Designing a minibinder for a pyridoxamine 5'-phosphate oxidase domain

How does a small protein cover a surface that mixes greasy side chains, exposed backbone and charged groups, while replacing the hydrogen bonds that water supplies? That is the problem posed by this site on a putative pyridoxamine 5'-phosphate oxidase domain-containing protein from Actinomycetota.

Target sequence: MSVRIDPTQVAGAVARRPFAYVITVSSDDGPHVRAVVAQWLGESFVARVGRRTTNNVEETGTATIVWPPLSVGERRHEYDDHTVIADCSAKCRDNGDSHELTAKPKGAVWHRPAK

Starting binder, 72 residues: DDEEEREKKIREALRIVVEYLQVNAGLRKPFDIDARERGNLLYMRVRDLEDGSETLIVADLDTLEFRIIASR

Backbone model:
Amino acid sequence: MSVRIDPTQVAGAVARRPFAYVITVSSDDGPHVRAVVAQWLGESFVARVGRRTTNNVEETGTATIVWPPLSVGERRHEYDDHTVIADCSAKCRDNGDSHELTAKPKGAVWHRPAK
Amino acid sequence: DDEEEREKKIREALRIVVEYLQVNAGLRKPFDIDARERGNLLYMRVRDLEDGSETLIVADLDTLEFRIIASR
Repeated sequence: MSVRIDPTQVAGAVARRPFAYVITVSSDDGPHVRAVVAQWLGESFVARVGRRTTNNVEETGTATIVWPPLSVGERRHEYDDHTVIADCSAKCRDNGDSHELTAKPKGAVWHRPAK
Repeated sequence: DDEEEREKKIREALRIVVEYLQVNAGLRKPFDIDARERGNLLYMRVRDLEDGSETLIVADLDTLEFRIIASR
């Protein structure tokens, strides 16, 4: 059902996936999921996010990132039909009207979707 | 510790819904979700980022089962 990915290899594993979902939680503003475009700086995922994601990350220092499976027509290799799920340490930099998430995977898996 | 476990359940519920919507419900377009706890339930408002349509989902945080209760 799930197959472990070395955290340092997540960028390579998702290189062909066009977008991801950043999942964050908090006690105050409530849980949030934000779609983002995948960008990498070394082993860290970098994305523009909104205020709610930023507030949640400032509270918890964590994010879970989900990359959906590739579309059926794009599948060519093993695990292209799997979701990638990464549990990350995270921080945000607030630059006025711009919010930047930096997230580093600490644990990750290929997850086979139900059905 | 109880709060940490609850946060893990919330993250899991959101992940399950995200994967379901992307894989099973035909929502291959990007979306955001705003969620709110009420008791042991997690209410999720899923907003399609291309056309603005919304889907309301409720999840049970004990069982991690969910159902769609409205779409517009």

The binder lays its first helix across the target's sheet and pairs its first strand with target residues P31 to A35. Every structure and outcome here comes from computation, with no assay behind it. Swaps are always in the binder, and each variant is compared with the parent, the best design so far.

1. Q: E7 rests on target V25, and F31 on target Y21. How would you characterise the impact of E7K/F31Y on the bound state? A: It is predicted to be destabilised. Both contacts survive, and K7 adds packing on target S26 and S27 and a salt bridge to target E59. These contacts do not explain the decline.

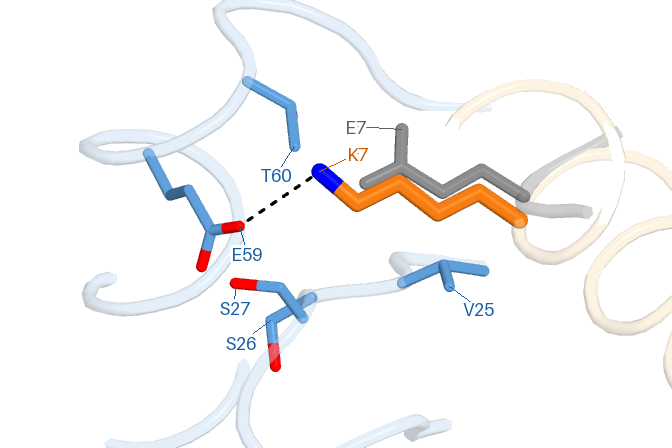
E7K near target V25, S26, S27 and E59, with the old side chain gray, the new one orange and target residues blue. Only one of the repeated predictions is pictured each time, with dashes for its possible hydrogen bonds; the description keeps to bonds found in a majority of the models.

2. Q: Loop residue P30 grazes target F19, Y21 and A35, while binder A35 packs and pairs backbones with target P31. Would P30F/A35S make binding stronger? A: No, predicted binding weakens sharply. F30 packs on target F19, and S35 trades packing for an extra hydrogen bond to the target P31 backbone. Losing proline's rigidity or alanine's nonpolar fit may be responsible.

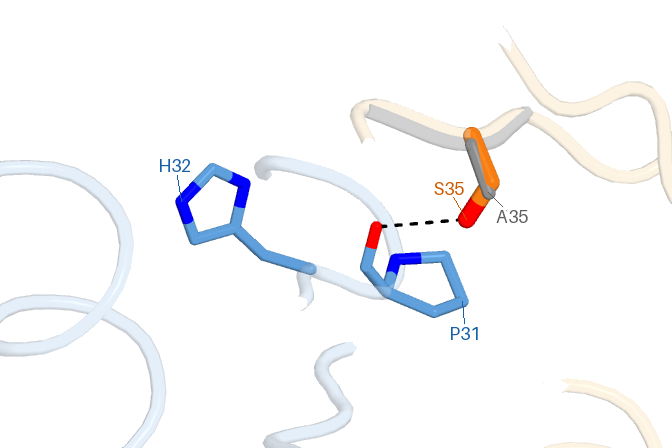
A35S beside target P31 and H32.

3. Q: E19 hydrogen-bonds to target T83 and H111, and D32 to the backbone of target A35. How would E19L/D32Y change engagement? A: It greatly weakens predicted engagement, leaving no reliable bound arrangement. Leucine cannot make glutamate's hydrogen bonds and tyrosine is much bulkier than aspartate, so either could be at fault.

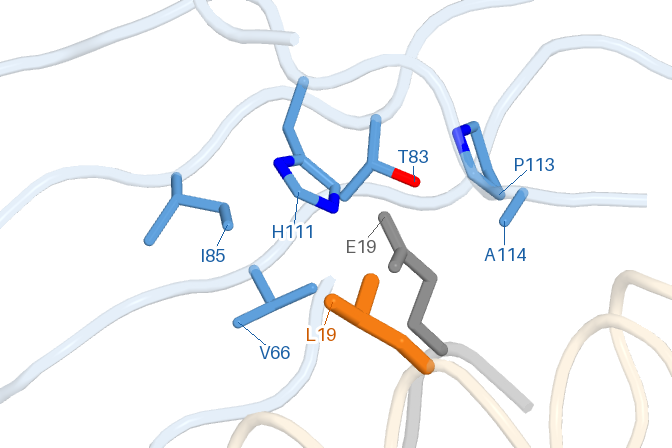
E19L near target T83, I85, H111 and P113.

4. Q: R28 lies near the like-charged target R75, F31 packs on target Y21, and D32 bonds to the target A35 backbone. Should we expect R28V/F31Y/D32N to improve the binder? A: No, expect a large decline. The charge repulsion goes, Y31 keeps its packing, and N32 keeps its bond while also touching target R34. Nothing in these contacts accounts for the loss.

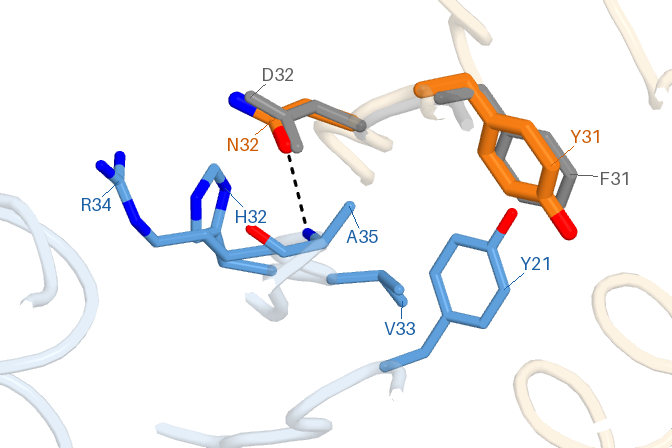
D32N and F31Y with target Y21, R34 and A35.

5. Q: E7 touches target V25, V23 packs on target P69 and P113, and R28 sits near target R75. True or false: E7I/V23A/R28P weakens binding. A: True, in the prediction. I7 still meets target V25 and P28 brushes target F19, but A23 has no lasting contact. Uncovering the two target prolines is one plausible cost.

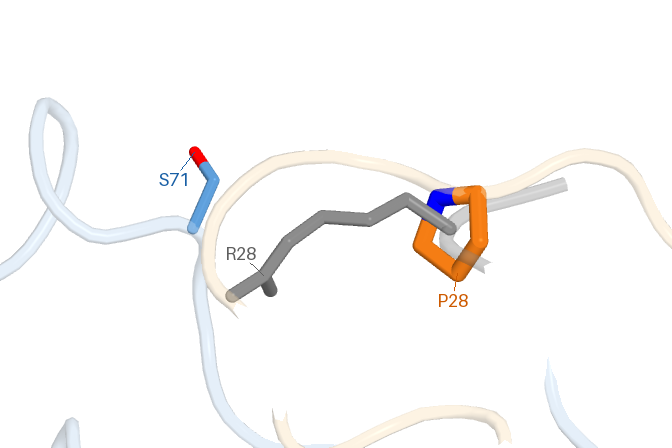
R28P near target S71.

6. Q: E19 bonds to target T83 and H111, while I33 packs and pairs backbones with target V33. What does E19D/I33R do to the bound state? A: The modelled complex is severely destabilised, and its geometry becomes uncertain. Aspartate may be too short to reach its partners, and arginine brings charge to a nonpolar contact.

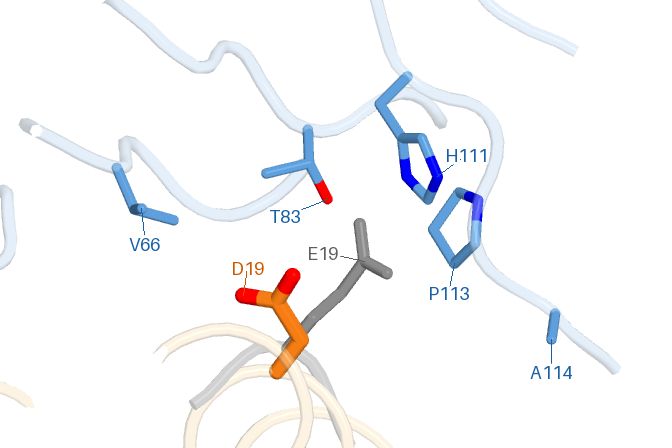
E19D, overlaid on the parent's pose, near target T83, H111 and P113.

7. Q: E7 lies on target V25, R28 near target R75, and D32 against the target A35 backbone. If the binder carried E7K/R28V/D32N, would binding get stronger? A: Yes, it is predicted to, and this becomes the parent. K7 forms a salt bridge with target E59, V28 removes a repulsion, and N32 keeps its bond and packs on target R34. Better charge matching probably helps, but each swap has also appeared in a losing variant, so the credit belongs to the combination.

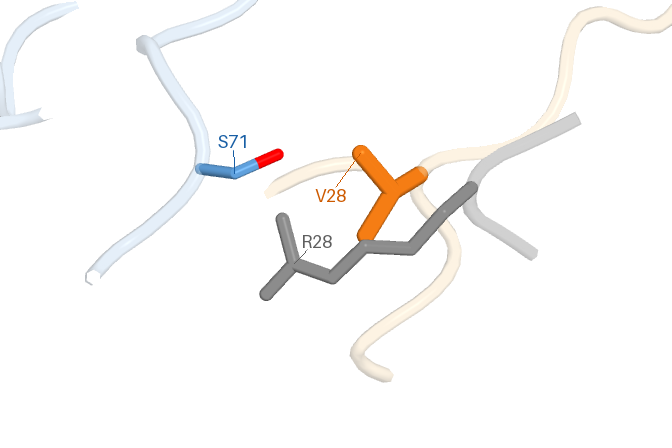
R28V near target S71.

8. Q: F31 packs on target Y21, and E37, further along the strand, has no steady partner. How would F31Y/E37P change engagement? A: Predicted engagement is about unchanged, so the parent stays. Y31 meets target Y21 through a backbone hydrogen bond, P37 packs on target P31, and binder R38 forms a salt bridge with target D29. Extra contacts need not bring a net gain.

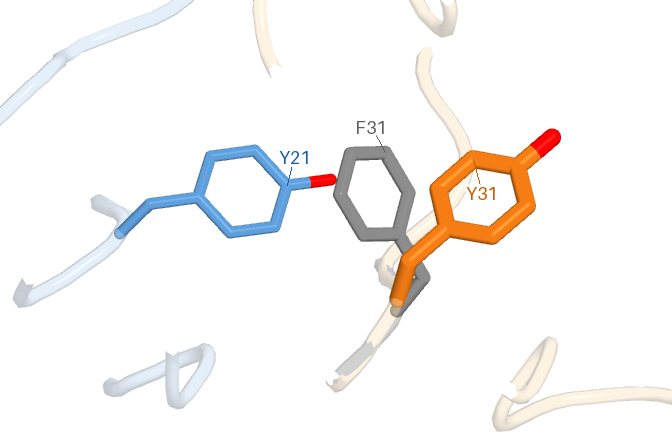
F31Y beside target Y21.

9. Q: P30 packs on target F19, and F31 on target Y21. Should P30L/F31L improve the binder? A: No, expect a steep decline. Both leucines keep those partners and also reach target A35, but binder V18 loses target V66 and binder E19 packs less on target H111. The proline and aromatic ring may help seat the whole binder.

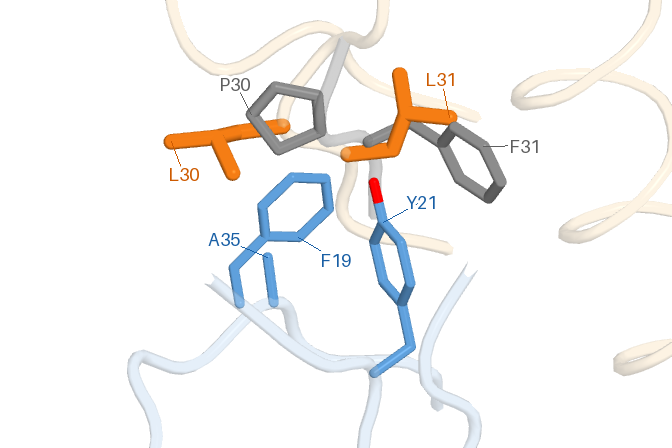
F31L and P30L with target F19, Y21 and A35.

10. Q: K29 and F31 meet target Y21, by a backbone hydrogen bond and by packing respectively, while S71 makes no steady contact. True or false: K29R/F31Y/S71R weakens binding. A: False; predicted binding barely shifts. Both contacts persist and binder R71 finds no partner, consistent with conservative or remote changes.

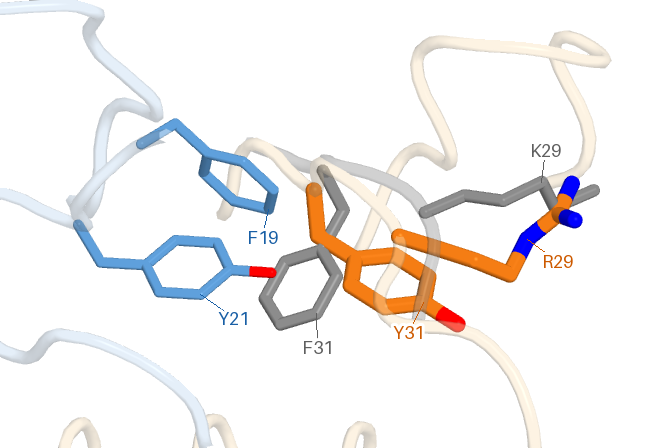
F31Y and K29R with target F19 and Y21.

11. Q: R11 packs on target V25, and E19 bonds to target T83 and H111 beside target P113. How does R11Q/E19W affect the bound state? A: It is destabilised in the model. Q11 gains a hydrogen bond to target T64, but W19 retains only packing on target P113. The large ring seems a poor substitute for glutamate's two polar partnerships.

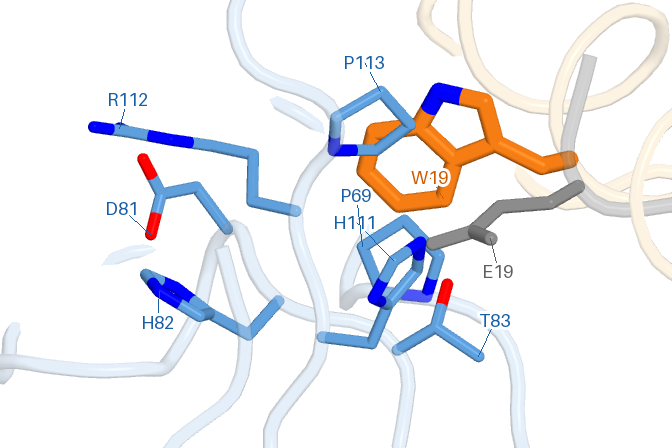
E19W near target T83, H111 and P113.

12. Q: R11 touches target V25, V17 has no regular partner, and F31 touches target Y21. Would R11G/V17I/F31Y strengthen binding? A: No, it is predicted to weaken greatly. G11 only skims target I23 and V25, I17 makes no steady contact, and Y31 keeps its packing. Binder D34 loses a salt bridge to target R34, but the contacts leave the size of the drop unexplained.

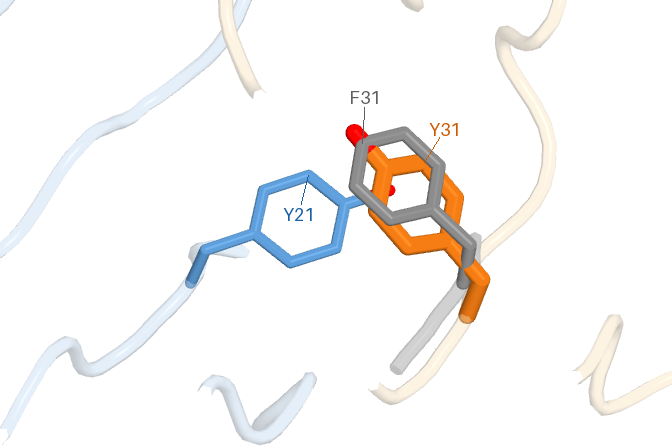
F31Y next to target Y21.

13. Q: R11 packs on target V25, V18 on target Y21, V33 and V66, and V23 on target P113. How would R11G/V18I/V23R change engagement? A: Computed engagement stays about the same. G11 again makes little contact, I18 exchanges target V66 for I23, and R23 bonds to the target K115 backbone. Either R11 is dispensable or the other swaps compensate.

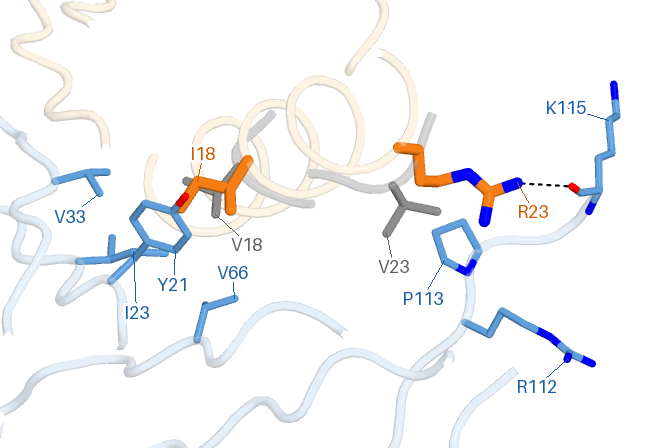
V18I and V23R with target Y21, I23, V33, P113 and K115.

14. Q: E19 bonds to target T83 and H111, D34 forms salt bridges with target R34 and R52, and A35 sits on target P31. Should we expect improvement from E19I/D34W/A35Y? A: No, expect a major decline, with no dependable placement on the target. Two carboxylates vanish and large rings enter the paired strand, which may both remove polar anchors and crowd the backbone.

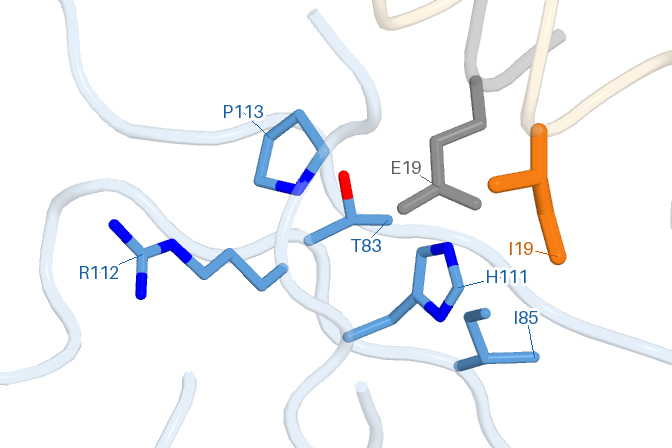
E19I near target T83, I85, H111 and P113.

15. Q: Q22 packs on target Y21 and P68 and hydrogen-bonds to that tyrosine, which K29 also meets through a backbone hydrogen bond. True or false: Q22I/K29N weakens binding. A: False; predicted binding strengthens, and this becomes the parent. Both bonds go: I22 keeps the packing and N29 hardly touches target Y21. The binder's strand also trades contacts with target R34 for hydrogen bonds to target H32. A nonpolar side chain may suit the tyrosine and proline rings better, though neither swap is tested alone.

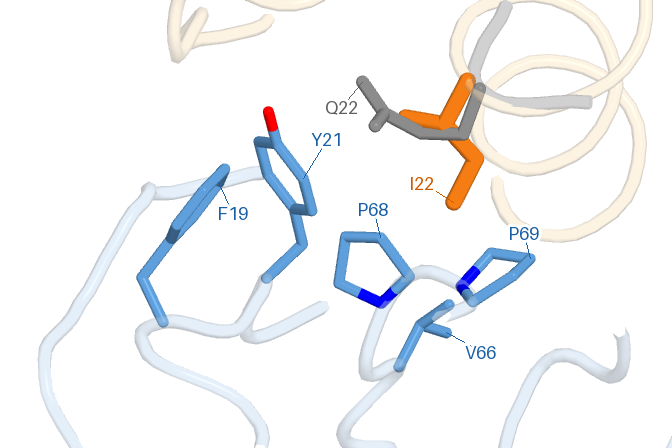
Q22I near target F19, Y21, V66 and P68.

16. Q: I22 packs on target Y21 and P68, I33 on target V33, and A35 on target P31. What is the impact of I22N/I33R/A35F on the bound state? A: It is strongly destabilised in the prediction, and no credible complex emerges. Two nonpolar contacts turn polar and a small residue turns bulky; any of these could spoil the fit.

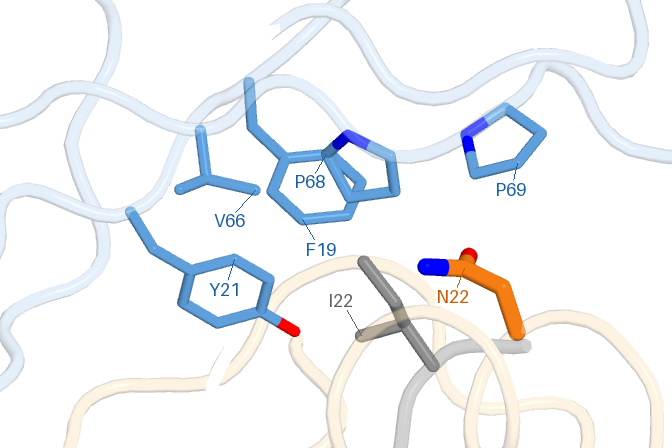
I22N near target Y21, V66 and P68.

17. Q: K7 bonds to target S27 and E59, I10 packs on target V25 and P31, and E19 bonds to target T83 and H111. Would K7L/I10T/E19S make binding stronger? A: No, modelled binding weakens. L7 and T10 still pack on target V25, but the polar bonds at binder positions 7 and 19 disappear, a likely source of the loss.

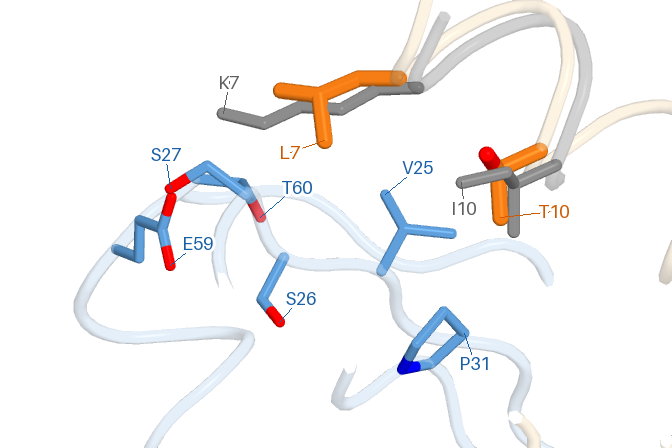
K7L and I10T with target V25, S27, P31 and E59.

18. Q: N29 grazes target Y21, and A35 fits against target P31. How would N29F/A35L change engagement? A: Predicted engagement falls steeply, and the binder cannot be placed with confidence. Since every replacement of binder A35 accompanies a large loss, crowding there is the likelier cause, although F29 may contribute.

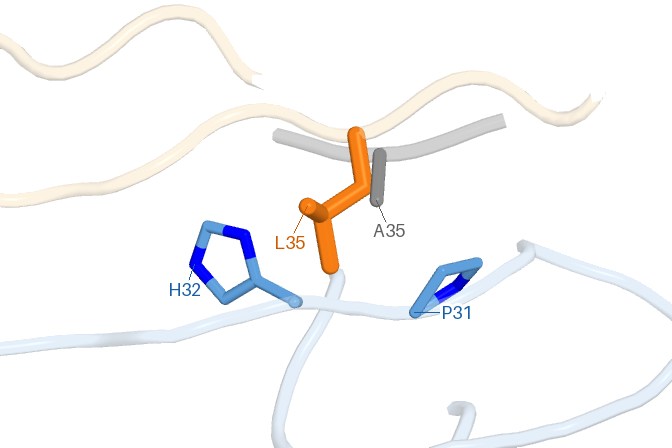
A35L beside target P31 and H32.

19. Q: K7 contacts target V25, S26, S27 and E59, L27 has no steady partner, and F31 packs on target Y21. Should we expect K7R/L27E/F31R to improve the binder? A: No, expect a large decline. R7 keeps the salt bridge but loses both target serines, E27 stays unpartnered, and R31 only brushes target Y21. Lost aromatic packing may matter, as may the charge replacing a leucine in the binder's loop.

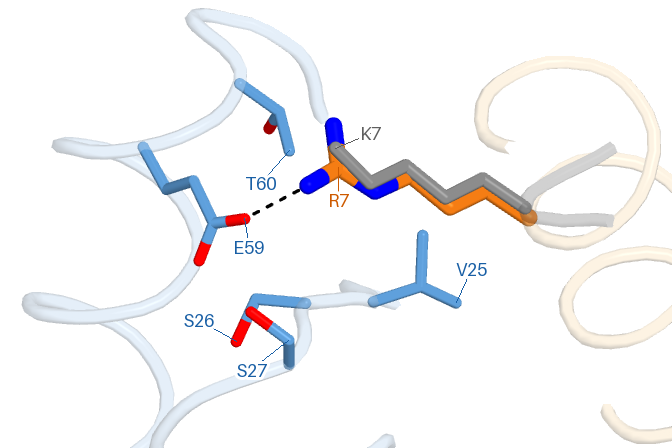
K7R near target V25, S26, S27 and E59.

The best design is variant 15, which carries E7K/Q22I/R28V/K29N/D32N. It is predicted to bind far better than the start, with a confidently modelled interface.

Final sequence: DDEEERKKKIREALRIVVEYLIVNAGLVNPFNIDARERGNLLYMRVRDLEDGSETLIVADLDTLEFRIIASR

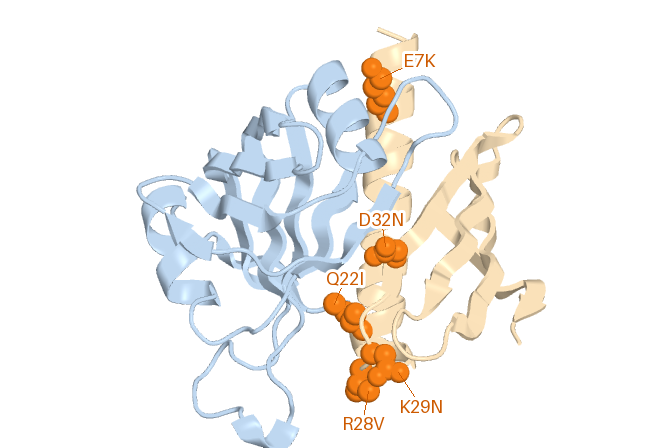
The final complex, with the target pale blue, the binder pale orange and side chains that differ from the start as orange spheres.

What does this target want? Swaps always come in groups, so preferences at single positions are inferences. Along the binder's helix, the predictions favor nonpolar side chains at 10, 14, 18 and 22, covering target V25, P31, I23, V33, Y21 and P68. They favor flanking these with lysine at 7, for target S27 and E59, and glutamate at 19, for target T83 and H111. Every variant replacing binder E19 fares worse.

In the binder's loop and strand, they favor an uncharged residue at 28, proline at 30 and an aromatic at 31, where phenylalanine has the more consistent results. The backbone pairing is best served by asparagine at 32, isoleucine at 33 against target V33, aspartate at 34 facing target H32 and R52, and alanine at 35 against target P31. The predictions argue against bulk at 35, arginine at 31 or 33, and assuming that more contacts make a better binder.